# Mutating an antibody against a TonB C-terminal domain-containing protein

The surface this antibody Fv covers is a stretch of beta strands and neighbouring loops on a bacterial TonB C-terminal domain-containing protein. Valines and an isoleucine sit among small polar residues, with charged side chains nearby.

Target: MTNLALLPMPVPSKVRPYTLVAVFEVDEQGHAKLLHFNESKDASYNKKIRAMLAEIRFRPATKPDGTPVRDTTSIVAEARL

Starting antibody: VH: QVQLVQSGAEVKKPGSSVKVSCKASGGTSNLRVVSWVRQAPGQGLEWMGWIFLSSGLTNYAQKFQGRVIITADESSNTAYMELNSLKSEDTAVYYCAKVAYYRRGGILIIDGWAFDIWGQGTMVTVSS VL: DIVLTQTPLSLPVSLGDQASISCRSSQSSSSSFARSFLHWYLQKPGQSPKLLIYKLSNRFSGVPDRFSGSGSGTDFTLKISRVEAEDLGVYFCSQTDYKLPITFGAGTKLELK

The two are predicted to dock like this:
């Protein structure tokens, strides 16, 4: 099961506009290790972002024969003004 | 399929600035992320930076930090690259390129940061 | 920042030859980055670059199966099983660091003998 990223709500007005770009390494079981994200201007909100990102699971990447493989991906979530 | 159309060639004097535009046309896909890459005559490709059109979030190559300004107008599906304090070494073809993305369940996935569509290039010549 | 070293810089071939182009990364972190963020582009004379192989080994739409990408660690290879005239041009590898700057190799010119 993948808990796809939505920004933690509510998004503070001082953070907007904000594009979250998070980079993960995803193992063969779909467990994700956060490698990087572009922090917002608000330290408290960044803690909420990290907590949400820690819960995400991905469908693992596969070779053409269907074998799961460790891979890297980026997800994007946006908060407009 | 979307095409990227860039503004025309420019001849500039040293110390001046240039601003190149890149507009998506055709197809139904919106630009989300655009990268700028340049190529001096007879040389390789050099990444300058990228922008997310929706928020204006940018990332600049260290070599160009302080001289390059990348902007966008999301409503017109257009990105811009401005390079200041031009030198003869800035003579190059400037490309915009779309970053490949897809959606899954409403989430935008950028799976590898490859450039799937390139503009035609804009020659900028810097000479006295 | 990542440095990508391509070899050879020029590769003369006859049509029908197998060709092999090398890209070596200075990146010392996780090798899974290299697999996920390593791409190949072909630039024919007078044209913009075009995406050829993305994420190490995936052929982009319309790319013939005579092209294959492979590699591990910091060493990556693009192979062309039988070179055709339309394959001539300059090949660039690229890699993205996990903080998302992008680097290109210097290019390998595939040309007729």
């Amino acid at each position: 099961m993948t808990n796809l990223a939505l920004l933690p709500m509510p998004v503070p007005s001082k953070v907007r506009p904000y594009t979250l770009v998070a980079v993960f390494e995803v193992d063969e079981q779909g467990h994700a290790k956060l490698l990087h994200f572009n922090e917002s201007k608000d330290a408290s909100y960044n803690k909420k972002i990290r907590a949400m990102l820690a819960e995400i699971r991905f469908r693992p990447a596969t070779k053409p024969d269907g074998t799961p493989v460790r891979d890297t991906t980026s997800i994007v979530a946006e908060a407009r003004l | 399929q979307v095409q990227l159309v860039q503004s025309g060639a420019e001849v500039k004097k040293p110390g001046s600035s240039v601003k190149v535009s890149c507009k998506a046309s055709g197809g139904t896909s919106n630009l989300r992320v655009v990268s700028w890459v340049r190529q001096a005559p007879g040389q390789g490709l050099e990444w300058m930076g990228w922008i997310f059109l929706s928020s204006g979030l940018t990332n600049y190559a260290q070599k160009f930090q302080g001289r390059v300004i990348i902007t966008a107008d999301e409503s017109s599906n257009t990105a811009y690259m401005e390079l200041n304090s031009l030198k003869s070494e800035d003579t190059a073809v400037y490309y915009c390129a779309k970053v490949a993305y897809y959606r899954r369940g409403g989430i935008l996935i950028i799976d590898g940061w490859a450039f799937d569509i390139w503009g035609q290039g804009t020659m900028v010549t810097v000479s006295s | 920042d990542i440095v990508l070293t391509q070899t050879p810089l020029s590769l003369p071939v006859s049509l029908g030859d197998q060709a092999s182009i090398s890209c070596r990364s200075s990146q010392s972190s996780s090798s899974s980055f290299a697999r996920s963020f390593l791409h190949w582009y072909l630039q024919k004379p007078g044209q913009s670059p075009k995406l050829l192989i993305y994420k190490l080994s995936n052929r982009f739409s319309g790319v013939p199966d005579r092209f294959s990408g492979s590699g591990s660690g910091t060493d990556f290879t693009l192979k062309i099983s039988r070179v055709e005239a339309e394959d001539l041009g300059v090949y660039f590898c690229s890699q993205t660091d996990y903080k998302l700057p992008i680097t290109f190799g210097a290019g390998t010119k595939l040309e007729l003998k």

HC and LC mark the antibody's heavy and light chains, and residues without either prefix belong to the target. Numbering is sequential along each chain. All structures and binding changes here are computed, and none is confirmed by measurement.

At the start, CDR-H3 forms backbone hydrogen bonds with S74 and V76, CDR-H2 covers T19 and V21, and CDR-L1 meets E25, D71 and T72. Each design is built from, and compared with, the best so far: the template.

## HC R104->I and HC L108->M

What is the verdict on HC R104->I with HC L108->M: tighter, looser or the same? About the same, by prediction.

HC 104 has no steady target contact before or after. Methionine at HC 108 keeps leucine's packing and backbone hydrogen bond with V76, so either greasy side chain seems to fit. The template stays.

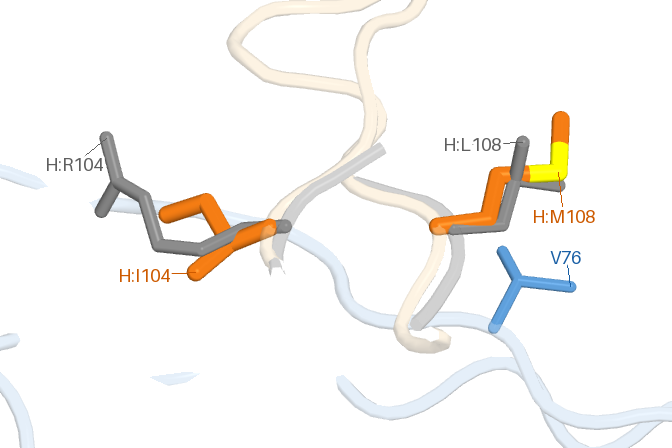
HC L108->M and HC R104->I are shown with V76, with old side chains gray, new ones orange and target residues blue. Only one of the repeated predictions is pictured each time, with dashes for its possible hydrogen bonds; only those that persist from model to model count as bonds in the text.

## HC V33->I and HC L108->M

Tighter or looser binding after HC V33->I and HC L108->M? Neither, really, in the model.

HC 33, in CDR-H1, makes no lasting contact either way, and methionine again holds V76. CDR-H3 loses contacts with A5, T73 and I75 at no apparent net cost. Neither mutation is kept.

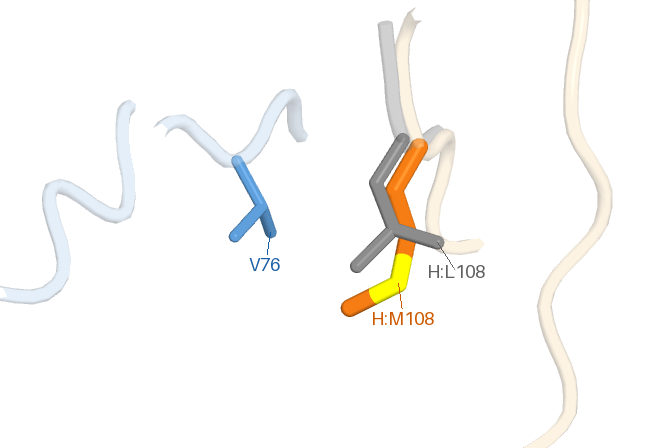
HC L108->M is shown beside V76.

## HC G105->N and LC L100->F

Would you expect HC G105->N and LC L100->F to destabilise the complex? No, its predicted stability stays about the same.

The new CDR-H3 asparagine only grazes M1. In CDR-L3, phenylalanine loses leucine's contact with V23, but LC Y98 takes up packing there, perhaps compensating. The template is unchanged.

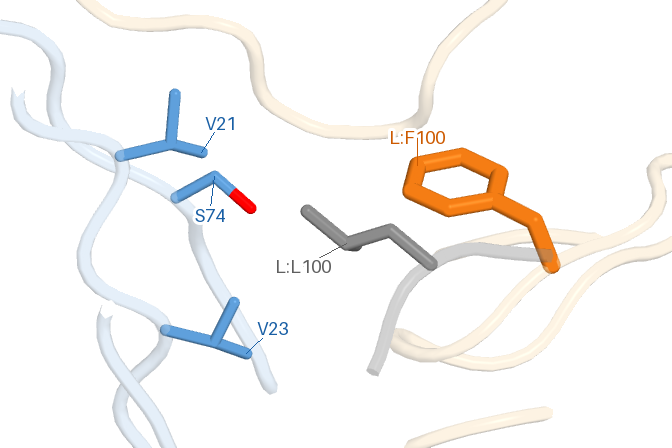
LC L100->F is shown with V21, V23 and S74.

## HC I109->N and LC S36->E

Do HC I109->N and LC S36->E affect binding? They seem to: predicted binding weakens, and both are dropped.

In the template, HC I109 rests against I75, while LC S36 hydrogen-bonds to D71 and the T72 backbone. The mutant cannot be placed reliably, but asparagine plausibly spoils a hydrophobic contact, and glutamate may repel D71.

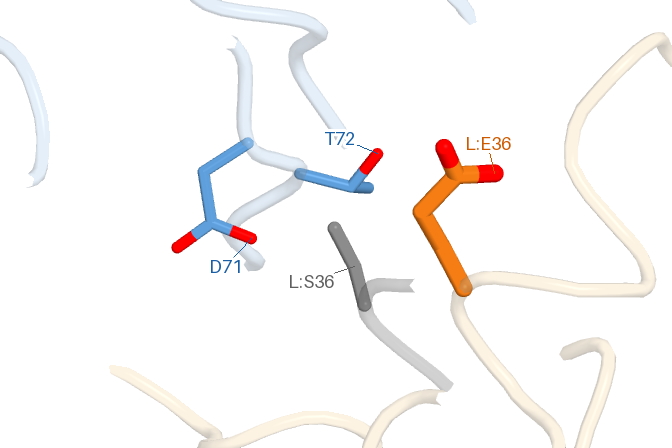
LC S36->E is shown with D71 and T72.

## LC S32->N and LC F33->Y

Tighter, looser or the same with LC S32->N and LC F33->Y? Looser, the prediction says, so the template stays.

LC S32 hydrogen-bonds to E25 and lies against R70, while LC F33 touches L35 and T72. Both replacements are larger and might crowd CDR-L1, though the mutant's pose is too uncertain to tell.

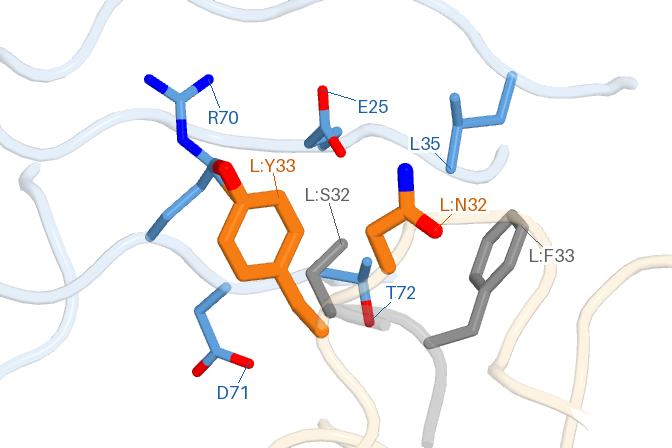
LC F33->Y and LC S32->N are shown with E25, L35, R70, D71 and T72.

## HC F52->G, HC L108->I and LC K55->L

Is binding tighter or looser after HC F52->G, HC L108->I and LC K55->L? Far looser, as computed, and none is kept.

No dependable pose emerges, so the old contacts are our only guide. Glycine removes the ring covering T19, V21 and V76, and leucine cannot replace lysine's salt bridge to D71. Isoleucine adds branching near the backbone that pairs with V76. Any of these could contribute.

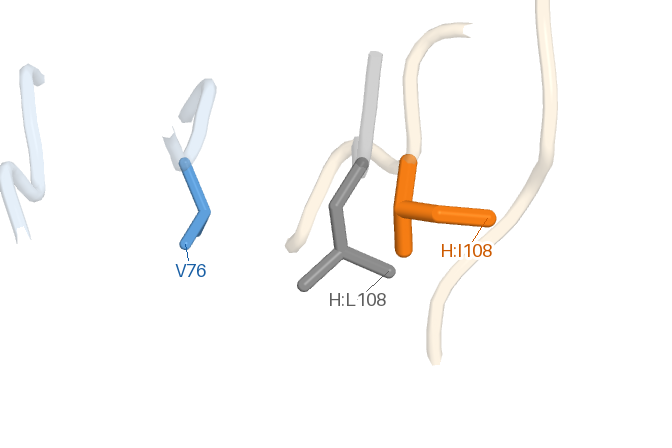
HC L108->I is laid onto the template's pose beside V76.

## HC L53->P and HC L108->M

Should HC L53->P and HC L108->M destabilise the complex? No, it is predicted to be stabilised, and this design becomes the template.

Methionine preserves the V76 contacts, and HC 53 has no steady contact in either form, so the contacts don't explain the gain. Proline may stiffen CDR-H2 next to HC F52. Methionine's earlier neutral pairings point toward the proline, but neither mutation is tested alone.

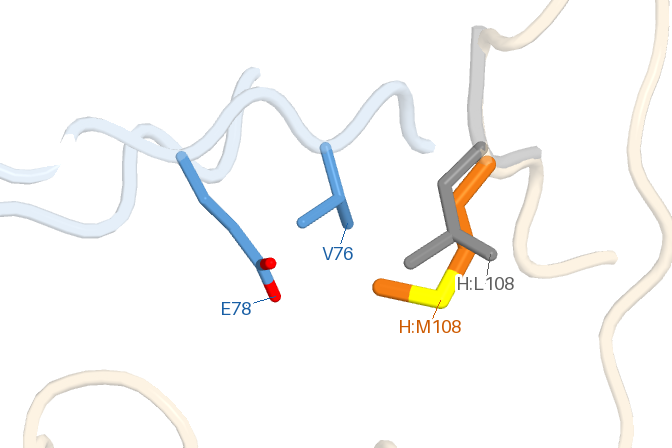
HC L108->M is shown with V76 and E78.

## HC S55->D and LC Y98->W

Does binding change with HC S55->D and LC Y98->W? Apparently so: modelled binding weakens sharply, and both are discarded.

HC S55 nestles against P17 and Y18 and hydrogen-bonds to T19. Aspartate still bonds to T19, but the Y18 contact goes, as does HC L57's packing against T19. Tryptophan keeps H36 and trades L35 for V23. Partly burying a charge at HC 55 may be costly, though the tryptophan could also be responsible.

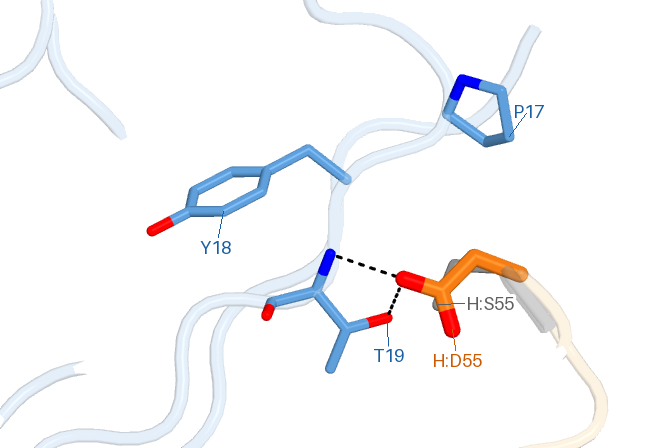
HC S55->D is shown with P17, Y18 and T19.

## HC R32->Y, HC I107->V and LC S36->N

What is your call on HC R32->Y, HC I107->V and LC S36->N? Predicted binding is much looser, so the template stands.

Tyrosine touches V76 but gives up arginine's salt bridge with E78, a plausible source of the loss. Valine keeps I75 and swaps M1 for L6. Asparagine still bonds to D71 but loses serine's hydrogen bonds to T72, which may add to the cost.

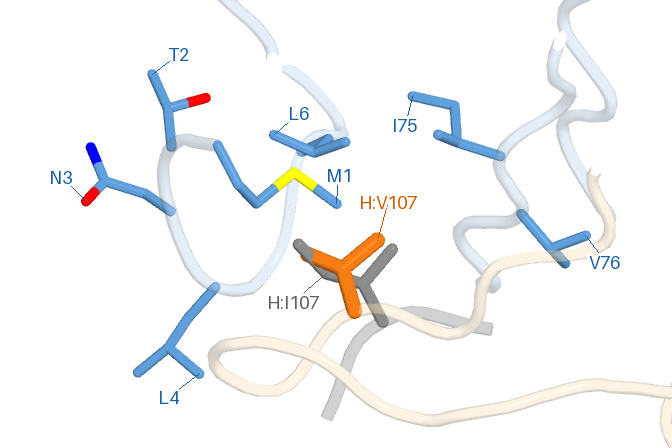
HC I107->V is shown with target residues including M1, L6 and I75.

## HC F52->I and HC I110->L

Tighter or looser after HC F52->I and HC I110->L? Far looser in the model, and neither carries forward.

Leucine at HC 110 retains the backbone bond to S74 and the contact with V76. Isoleucine at HC 52 reaches only T19, losing V21 and V76, and HC L57 also leaves T19. This suggests that the patch needs the breadth of an aromatic ring.

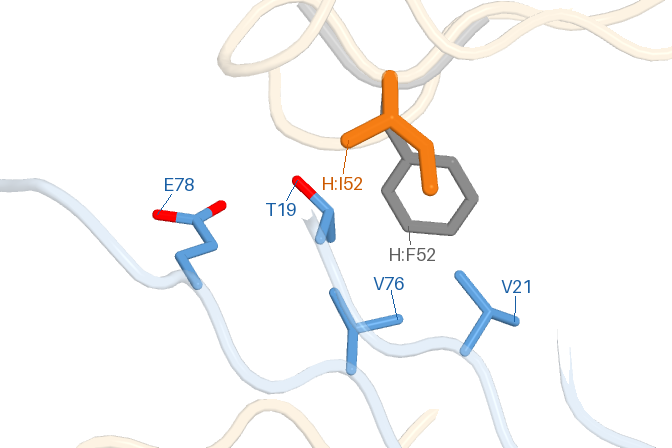
HC F52->I is shown with T19, V21, V76 and E78.

## HC S55->E and HC I107->P

Would you expect HC S55->E and HC I107->P to destabilise the complex? Yes, the predicted loss is large, and both are dropped.

The new contacts cannot be modelled with confidence. Glutamate may be too long for serine's place by P17, Y18 and T19. Proline replaces an isoleucine touching M1 and I75, and could bend CDR-H3 just before it pairs with the target strand.

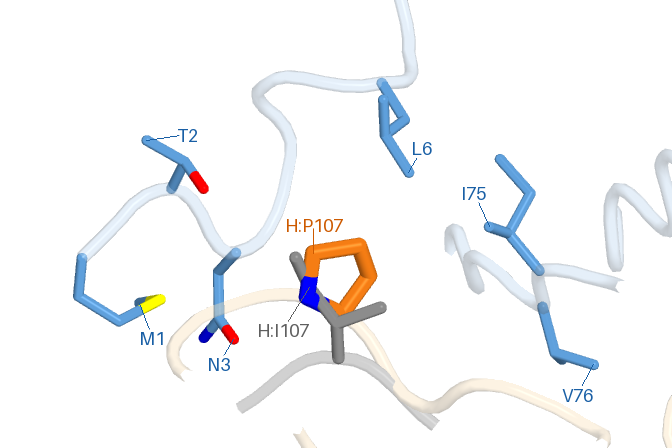
HC I107->P is shown with target residues including M1, I75 and V76.

## HC S55->L, LC S32->L and LC Y98->N

Do HC S55->L, LC S32->L and LC Y98->N alter binding? It seems so: computed binding weakens greatly, leaving the template in place.

The leucines remove hydroxyls that bond to T19 and E25, and asparagine removes a ring lying against L35 and H36. Without a trustworthy pose, these remain possible explanations only.

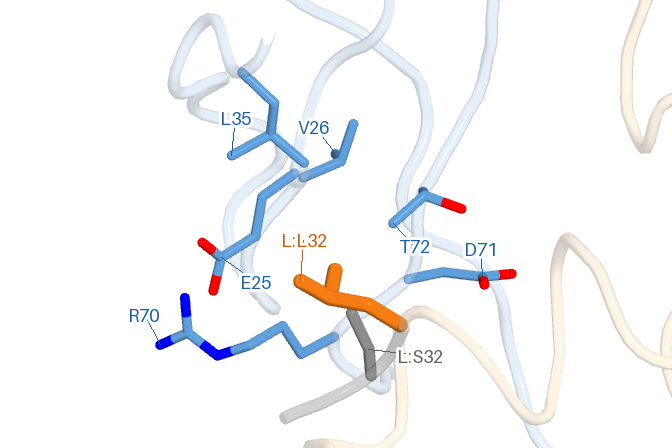
LC S32->L is shown with target residues including E25, R70 and D71.

## HC S55->M, LC F37->L and LC K99->S

Tighter, looser or unchanged with HC S55->M, LC F37->L and LC K99->S? Much looser, by prediction, and all are set aside.

The pose is again uncertain. Methionine lacks serine's hydroxyl for T19, and the smaller LC residues may lose packing against T72 and H36, respectively. Charged and hydrophobic replacements for HC S55 have both accompanied steep losses, hinting that size matters there.

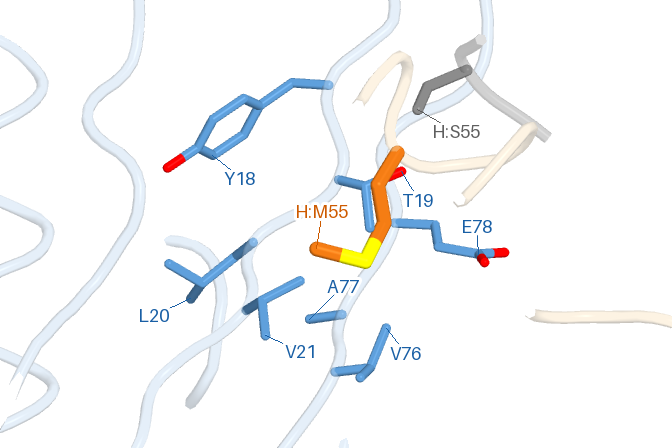
HC S55->M is laid onto the template's pose, with target residues including Y18, T19 and V21.

## HC S54->Q and HC G106->P

Does binding tighten or loosen after HC S54->Q and HC G106->P? Neither, really, according to the prediction.

Glutamine exchanges serine's hydrogen bond to E78 for one to R80 and leans on both residues, perhaps an even trade. Proline loses glycine's backbone bond to N3 and only brushes N3 and A5. The template stays.

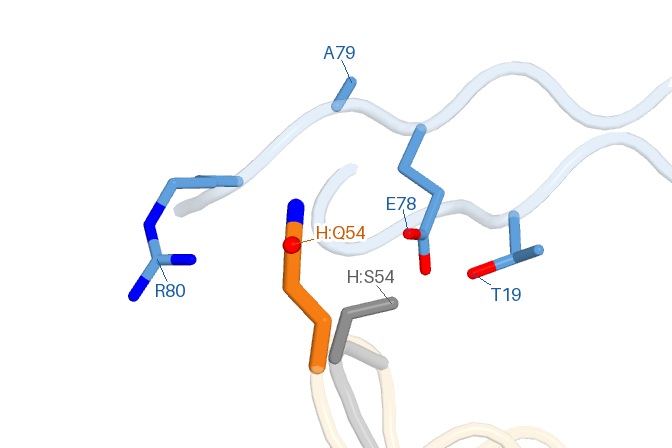
HC S54->Q is shown with T19, E78, A79 and R80.

## HC A100->K and HC R104->I

Would HC A100->K and HC R104->I destabilise the complex? No, the modelled complex is more stable, and both join the template.

Neither CDR-H3 position holds a steady target contact before or after. Elsewhere, HC I107 gains packing against L4, and LC F33 against T72, so the effect may come through loop shape. Neither mutation can be credited alone.

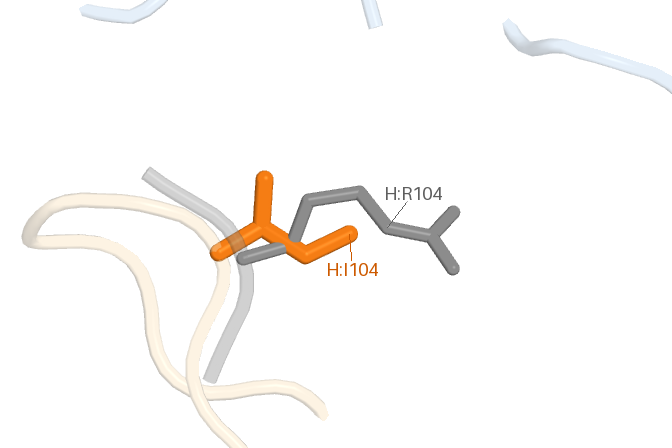
HC R104->I is shown, with no target residue close enough to draw.

## HC I107->L, HC M108->L and LC D97->T

Is binding affected by HC I107->L, HC M108->L and LC D97->T? It seems to be: predicted binding weakens, so none is kept.

Leucine at HC 107 touches I75 instead of L4 and L6, and leaving that hydrophobic loop may be the cost. HC 108 keeps its V76 contacts, while LC 97 has no stable contact in either form.

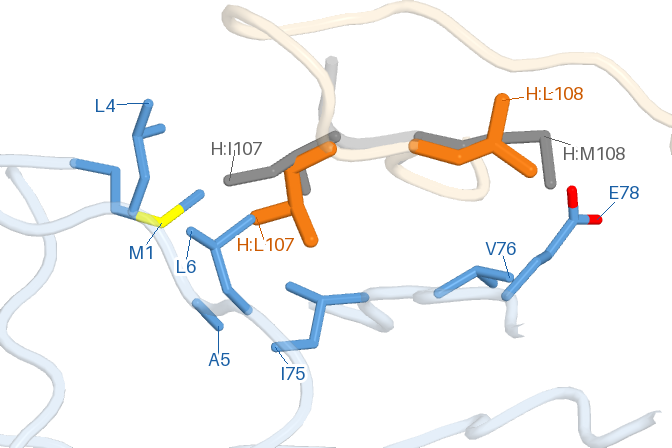
HC I107->L and HC M108->L are shown with target residues including L4, L6, I75 and V76.

## HC D111->L, LC D97->T and LC P101->T

What is the verdict on HC D111->L, LC D97->T and LC P101->T? Tighter, the model predicts, and all three are kept.

None of these positions touches the target steadily in the template or the mutant, so contacts offer no explanation. HC D111 lies near D71 in the starting design, and removing negative charge might ease repulsion, but that is conjecture.

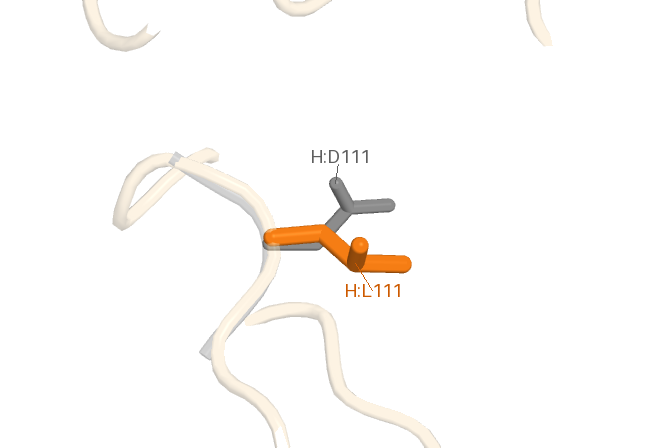
HC D111->L is shown, with no target residue near enough to draw.

## What this target wants from a binder

The best design carries HC L53->P, HC A100->K, HC R104->I, HC L108->M, HC D111->L, LC D97->T and LC P101->T. It is predicted to bind far better than the start, with a confidently modelled interface.

Final antibody: VH: QVQLVQSGAEVKKPGSSVKVSCKASGGTSNLRVVSWVRQAPGQGLEWMGWIFPSSGLTNYAQKFQGRVIITADESSNTAYMELNSLKSEDTAVYYCAKVKYYRIGGIMIILGWAFDIWGQGTMVTVSS VL: DIVLTQTPLSLPVSLGDQASISCRSSQSSSSSFARSFLHWYLQKPGQSPKLLIYKLSNRFSGVPDRFSGSGSGTDFTLKISRVEAEDLGVYFCSQTTYKLTITFGAGTKLELK

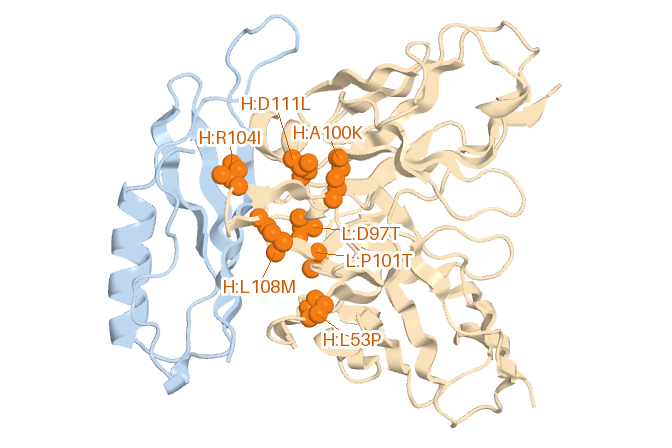
The final complex is shown with the target pale blue, the antibody pale orange and side chains that differ from the start as orange spheres.

The predictions favor a CDR-H3 that pairs its backbone with V76 and S74 through HC 108 and HC 110. Hydrophobic side chains support it: methionine or leucine at HC 108, HC I107 against L4 and L6, and HC I109 against I75. In CDR-H2, they favor an aromatic ring at HC 52 spanning T19, V21 and V76, and a small hydroxyl at HC 55 for T19.

Around that core, the favored design keeps salt bridges from HC R32 to E78, HC E74 to R80 and LC K55 to D71. Small polar LC S32 and LC S36 bond to E25, D71 and T72.

The predictions argue against shrinking HC 52, enlarging HC S55, LC S32 or LC S36, losing the bridges to E78 and D71, or adding an acid beside D71. Because mutations come in groups, each rule is an inference. The predicted gains come from designs that preserve the core contacts while mostly changing loop residues with no steady hold on the target.